# Side-chain swaps in a minibinder against a peptidase A2 domain-containing protein

The binder covered a surface of helix, strand and loop on a peptidase A2 domain-containing protein from *Chamaesiphon polymorphus*. All structures and outcomes described here were computed, not measured.

Target sequence, possibly one domain of the protein: MTLPENERTVSWNPLYPVTLAKPLGTRIGLNGRQQNIYMVVDSGSEVSLIDRELGYLLGMTLLPEEIPRTGEGVGGEIQYVNRSLDLTIDGRAFKAPVAWLISDIAPAPLLLGREVVFDLFDIKFVQAEKRIEFEWRGEGDASETAA

Starting binder, 94 residues: LFNRRPKDTLDLDDPEYIAHMQYLDILEELNERQSEMARRNPELREEVMERRDRRAEALDRSIDRLGPYNPAMARVVREQFREIVRRARRARRR

Predicted starting complex, target first:
């Protein structure tokens, strides 16, 4: 058995700084505080994922009648609900869907997935320098203008 | 096939280390804000304490699973986690 190529260098899934802001309408944790965190850039994920505790900190609540969705990730089946967050990456603000994990998986990864994000940025992995570059490809971003 | 744990030292650039320490920062901020809310709203105190206890139990088990794979990281994460829990319990006493 001969493997044609085995990447001896582990592909580094590096963390990238993201600012998250909660949606309107909060219950507990009432502050509309931004959160500055690192997320794993994950082209294998269709949608971004945040863990349960980060969602609470952002002011999210699970409604009693809400039916969680089932998906695959984090080493198995997960349960989540869909939310929308304001994201800022490299000074570019936009709204993106996230899966808010409600499963008892702790800690869970914070994933920056393809939906919206990969439409707005070209993402360059510079492995030799152990960094990721985001290049803005979106046009007419309403939040781009400071005034 | 894989060598699951080739090292037993703390690598500060390890993404898993960074993710765990970030999660602890999230927990500490959450605990602080919930403690303030409980002081201002005594009717929420029981709910806040129950949620904190459940998180502590789940994370403590997660750290136990980390120990066989990276003992150095597990020790650092556990020490920080215990300190966060300790601070939250002191604030809860009023």

The site included the target's helix residues E53, L54, Y56 and L57, strand residues L15, I37 and Y38, and loop residues R33, A106 and P107. The binder met it through its first two helices. Each mutant was made from, and compared with, the best design so far, called the template.

## I26D/E29T

In the binder's first helix, I26 lay against target E53, L54 and L57, and E29 against L57. Computed binding fell sharply with the two swaps, and no reliable complex emerged. An aspartate among leucines and beside E53 was a plausible liability, though its effect could not be separated from that of E29T.

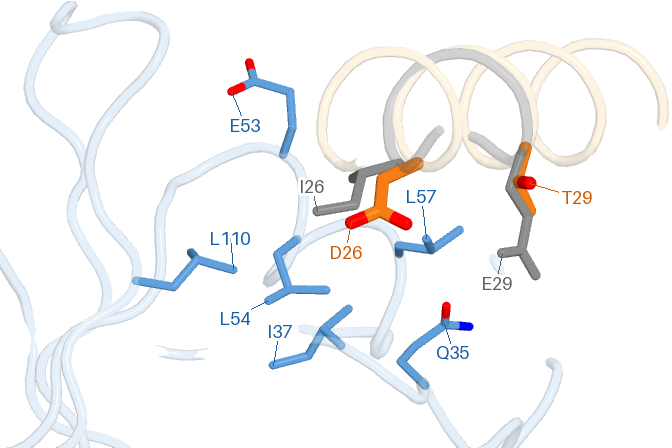
I26D/E29T laid onto the template's pose near target E53, L54 and L57, with old side chains gray, new ones orange and target residues blue. The close-ups each come from a single predicted structure, whose polar contacts are dashed; the text counts only contacts that most of the models share.

## Q22G

Binder Q22, in the first helix, touched target I37 and Y38 and hydrogen-bonded to the Y38 backbone. The glycine mutant was far less likely to bind, by the model, and had no dependable pose. Losing the side chain presumably removed both the packing and the hydrogen bond.

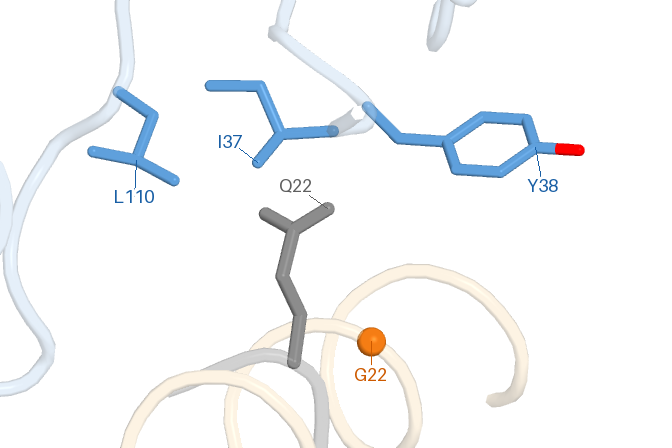
Q22G beside target I37, Y38 and L110.

## Q22E/L59I

These swaps replaced Q22, the binder's link to the target Y38 backbone, and second-helix L59, which grazed target A106. Predicted affinity was much lower, and the binder's placement became uncertain. Glutamate has glutamine's shape but cannot donate a hydrogen bond when charged, which may have mattered, although L59I could also have contributed.

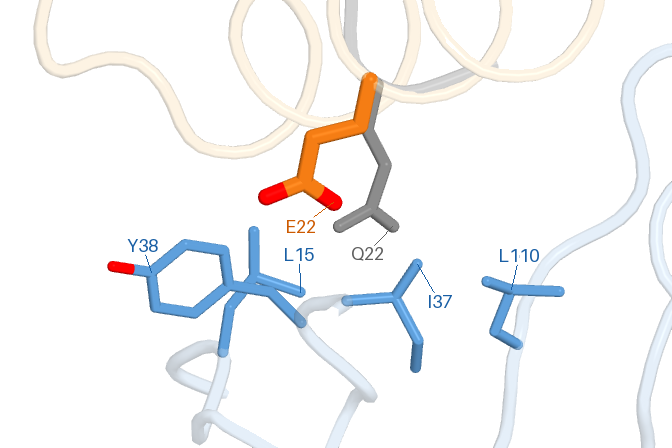
Q22E laid onto the template's pose near target L15, I37 and Y38.

## Q22I

Isoleucine replaced binder Q22 against target I37 and Y38. The swap was computed to be strongly unfavorable, leaving no trustworthy complex. Nonpolar bulk apparently could not stand in for the amide, and β-branching may have fitted poorly.

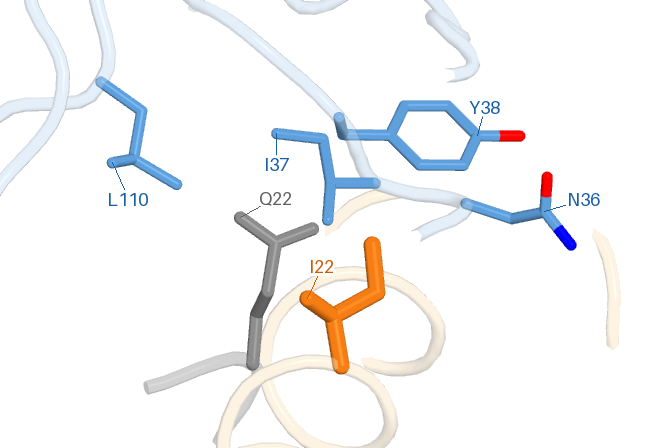
Q22I beside target N36, I37 and Y38.

## R33Q

Binder R33, in the first helix, rested against the target's own R33, bringing two positive charges together. Computed binding was essentially unchanged with glutamine, and the template was retained. Q33 brushed target Y56 and L57, while binder R61 gained a salt bridge to target D104. Relief of repulsion may have been offset by lost packing.

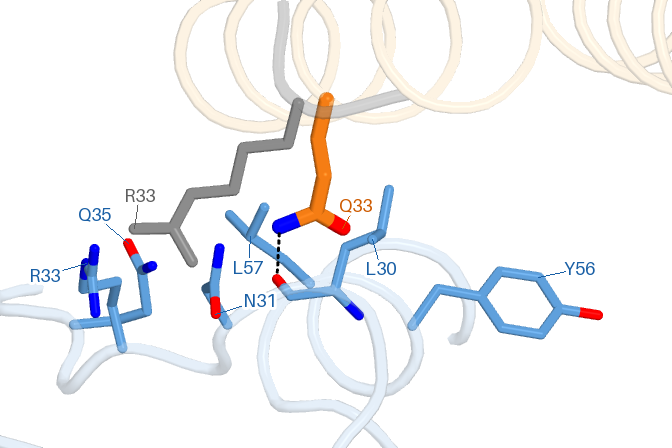
R33Q near target R33, Y56 and L57.

## Q22A/M37Y

Binder Q22, which touched target I37 and Y38, was swapped along with first-helix M37, which had no consistent target contact. The model rated this mutant far less likely to bind and could not place it reliably. Loss of the glutamine amide was the likelier cause, given the earlier mutants, but M37Y was not tested alone.

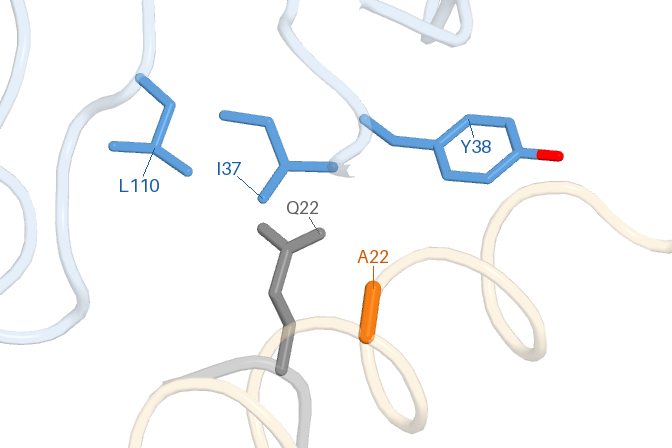
Q22A beside target I37, Y38 and L110.

## E29F

Binder E29 lay against target L57. Phenylalanine here gave much lower predicted affinity and no credible pose. Despite the neighboring leucine, a rigid ring may have been ill suited to a spot bordered by the target's polar N31 and Q35.

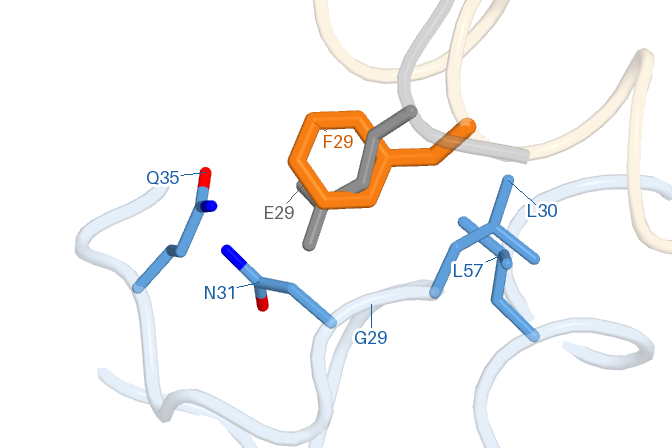
E29F near target N31, Q35 and L57.

## L30D

Binder L30, in the first helix, nestled against E53, Y56 and L57 of the target helix. Computed binding dropped steeply with aspartate, and the pose became unreliable. The swap probably sacrificed hydrophobic packing while putting a negative charge beside target E53.

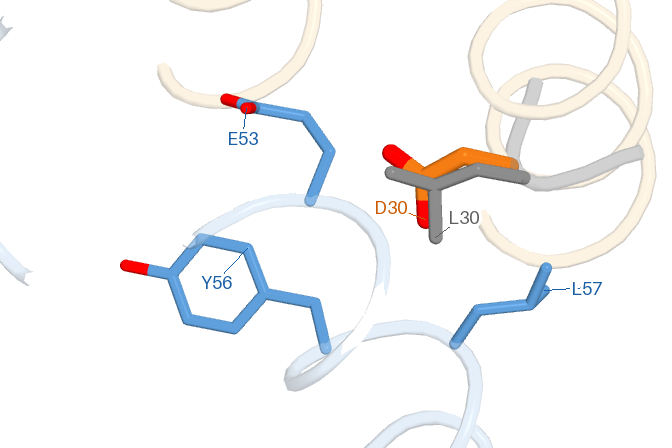
L30D laid onto the template's pose near target E53, Y56 and L57.

## I26R

Arginine replaced binder I26, which touched target E53, L54 and L57. Predicted affinity was higher, and this mutant became the template. The pose shifted, and R26 formed a salt bridge with target D51 while still touching L54 and L57. Arginine likely suited the site because its aliphatic stem could cover the leucines while its charged tip reached the acid.

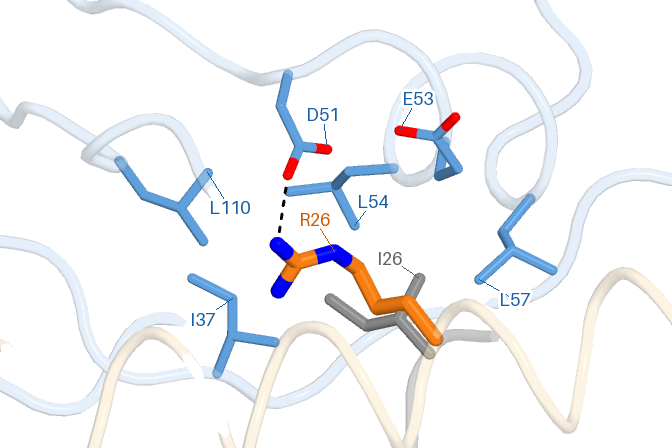
I26R among target D51, E53, L54 and L57.

## E29L/P68E

In the I26R template, binder E29 touched target L57 and formed a salt bridge with target R33, whereas second-helix P68 had no regular contact. Together the swaps were computed to be unfavorable. L29 kept the L57 contact but not the salt bridge, and E68 made no lasting contact. Binder R33 gained packing with L57 but lost a hydrogen bond to the target N31 backbone, and binder L30 lost its L57 contact. Any of these losses could have contributed.

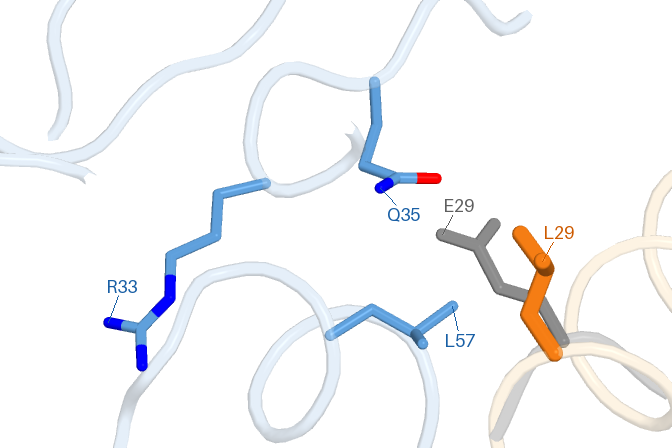
E29L near target R33, Q35 and L57.

## E29L

Leucine alone replaced binder E29, the partner of target R33 and L57. Computed binding went down, so P68E was not needed for a decline. L29 still touched L57, suggesting that nonpolar contact did not make up for the missing charge pair.

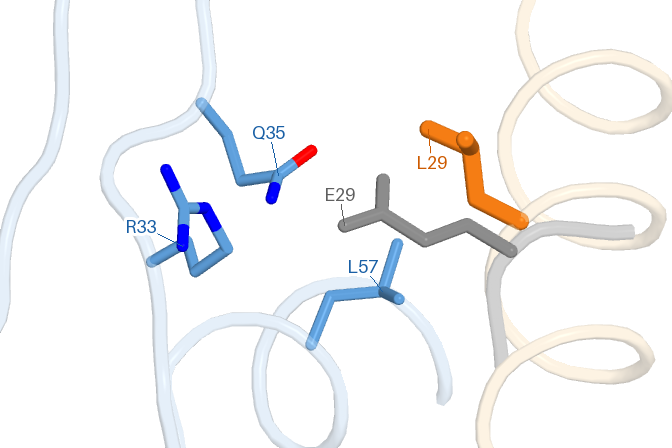
E29L as a single swap beside target R33, Q35 and L57.

## Y23M/A58G

Binder Y23, in the first helix, spanned target E53, A106 and P107, and second-helix A58 lightly touched A106. The double mutant was much less likely to bind, by the model, with no well-defined pose. Methionine removed a ring that could pack against proline, and glycine may have weakened the second helix; either could have been responsible.

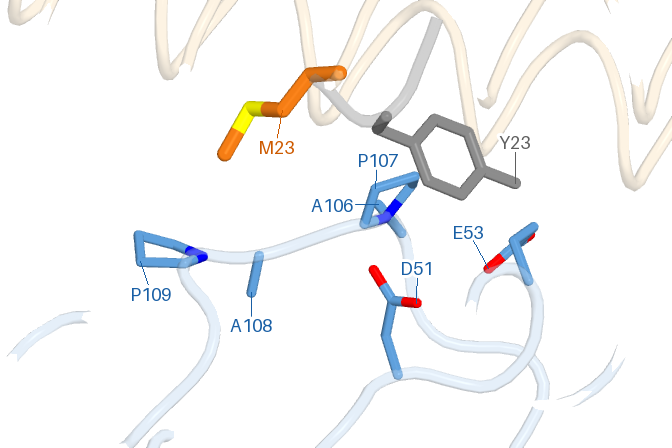
Y23M near target E53, A106 and P107.

## R26W

Binder R26 paired with target D51 and lay along L54 and L57. Tryptophan was computed to be highly unfavorable, and no convincing complex formed. It could not keep the salt bridge and was probably too broad for a space that had accepted isoleucine and arginine.

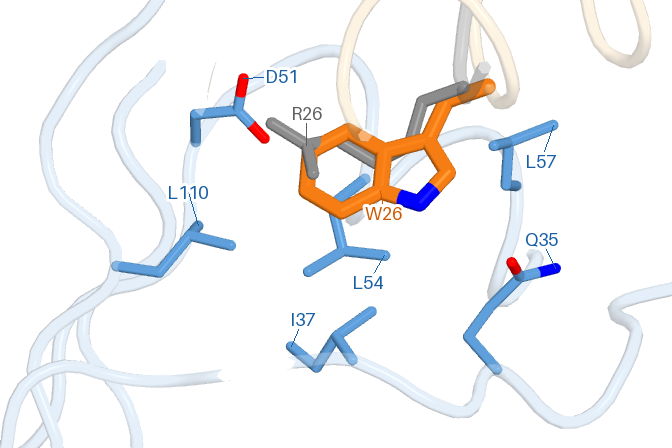
R26W among target D51, L54 and L57.

## K7R/S62H

Binder K7, in a loop, had no persistent target contact, and second-helix S62 only skimmed target A106 and P107. Computed binding went up, and both swaps joined I26R in the template. H62 settled against P107, while R7 remained without a steady partner. Ring-on-proline packing was the more evident explanation, though neither swap was isolated.

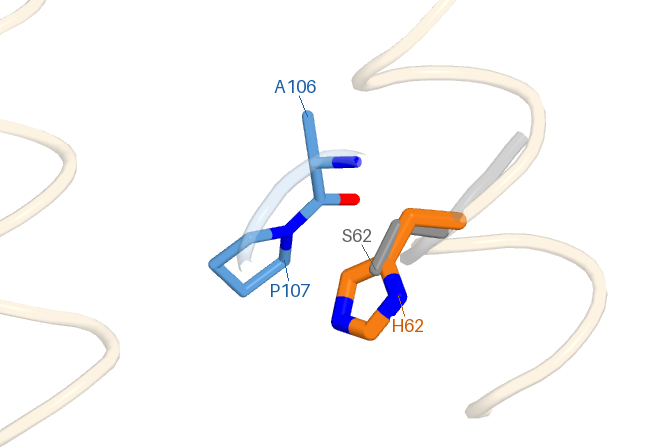
S62H beside target A106 and P107.

## A19M/V85A

Neither binder A19, in the first helix, nor V85, in the third, touched the target consistently. The mutant was more likely to bind, by the model, and became the template. M19 reached target L15, P109 and L110, whereas A85 gained no contact. The flexible methionine plausibly filled an unused hydrophobic patch, but a contribution from V85A could not be excluded.

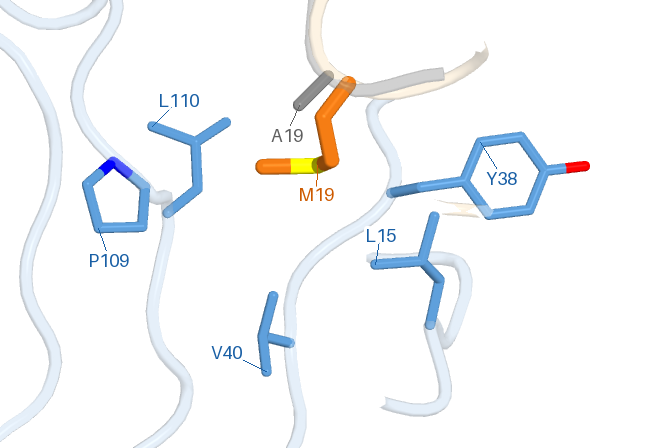
A19M near target L15, P109 and L110.

## R55N/R61Y

In the binder's second helix, R55 lay against target E53, and R61 made glancing contact with target D104. Predicted affinity was far lower without these arginines, and the pose was uncertain. Removing positive charge near two target acids may have been costly, although the swaps could not be judged separately.

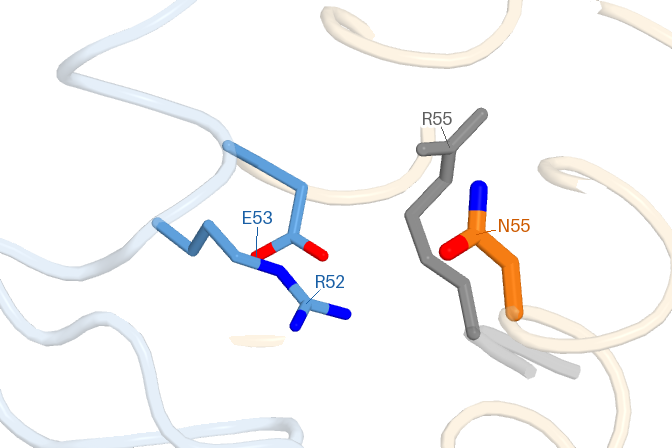
R55N laid onto the template's pose near target R52 and E53.

## R5S/Q22L

Binder R5 sat in a loop without stable target contact, while Q22 still touched target I37 and hydrogen-bonded to the Y38 backbone. Computed binding declined, and the template stood. S5 found no partner, L22 touched target L3 and Y38 without the hydrogen bond, and binder I18 lost its Y38 contact. This again pointed to the glutamine amide, though R5S was not assessed alone.

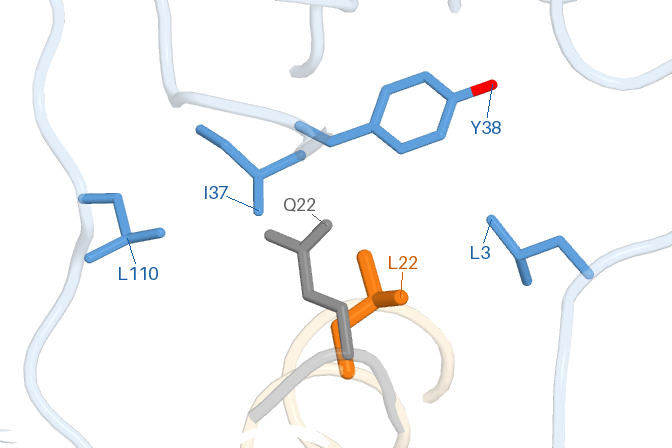
Q22L beside target L3, I37 and Y38.

## The final design

The best design carried K7R/A19M/I26R/S62H/V85A. Its predicted affinity was far higher than that of the starting binder, and its interface was modelled with confidence.

Final sequence: LFNRRPRDTLDLDDPEYIMHMQYLDRLEELNERQSEMARRNPELREEVMERRDRRAEALDRHIDRLGPYNPAMARVVREQFREIARRARRARRR

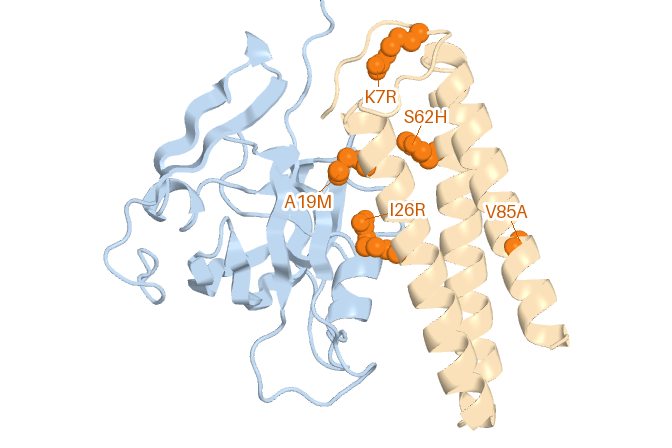
The final complex, with the target pale blue, the binder pale orange and side chains that differ from the start as orange spheres.

## What the predictions favored

The binder's first helix carried most of the interface. The predictions favored glutamine at 22 to hydrogen-bond with the target Y38 backbone, arginine at 26 to cover target L54 and L57 and reach D51, and leucine at 30 against target Y56 and L57. Glutamate was preferred at 29, although its salt bridge to target R33 was not evident in the final complex. Position 33 accepted arginine or glutamine.

Paired swaps gave more tentative support to binder M19 on target L15, P109 and L110, to the rings of binder Y23 and H62 on target P107, and to keeping binder R55 and R61 near the target's acids.

The predictions argued against replacing binder Q22, placing aspartate against the target helix, putting large aromatic residues at 26 or 29, and trading binder E29 for leucine. Added hydrophobicity appeared useful where it reached vacant nonpolar surface, but not where it displaced a hydrogen bond or salt bridge.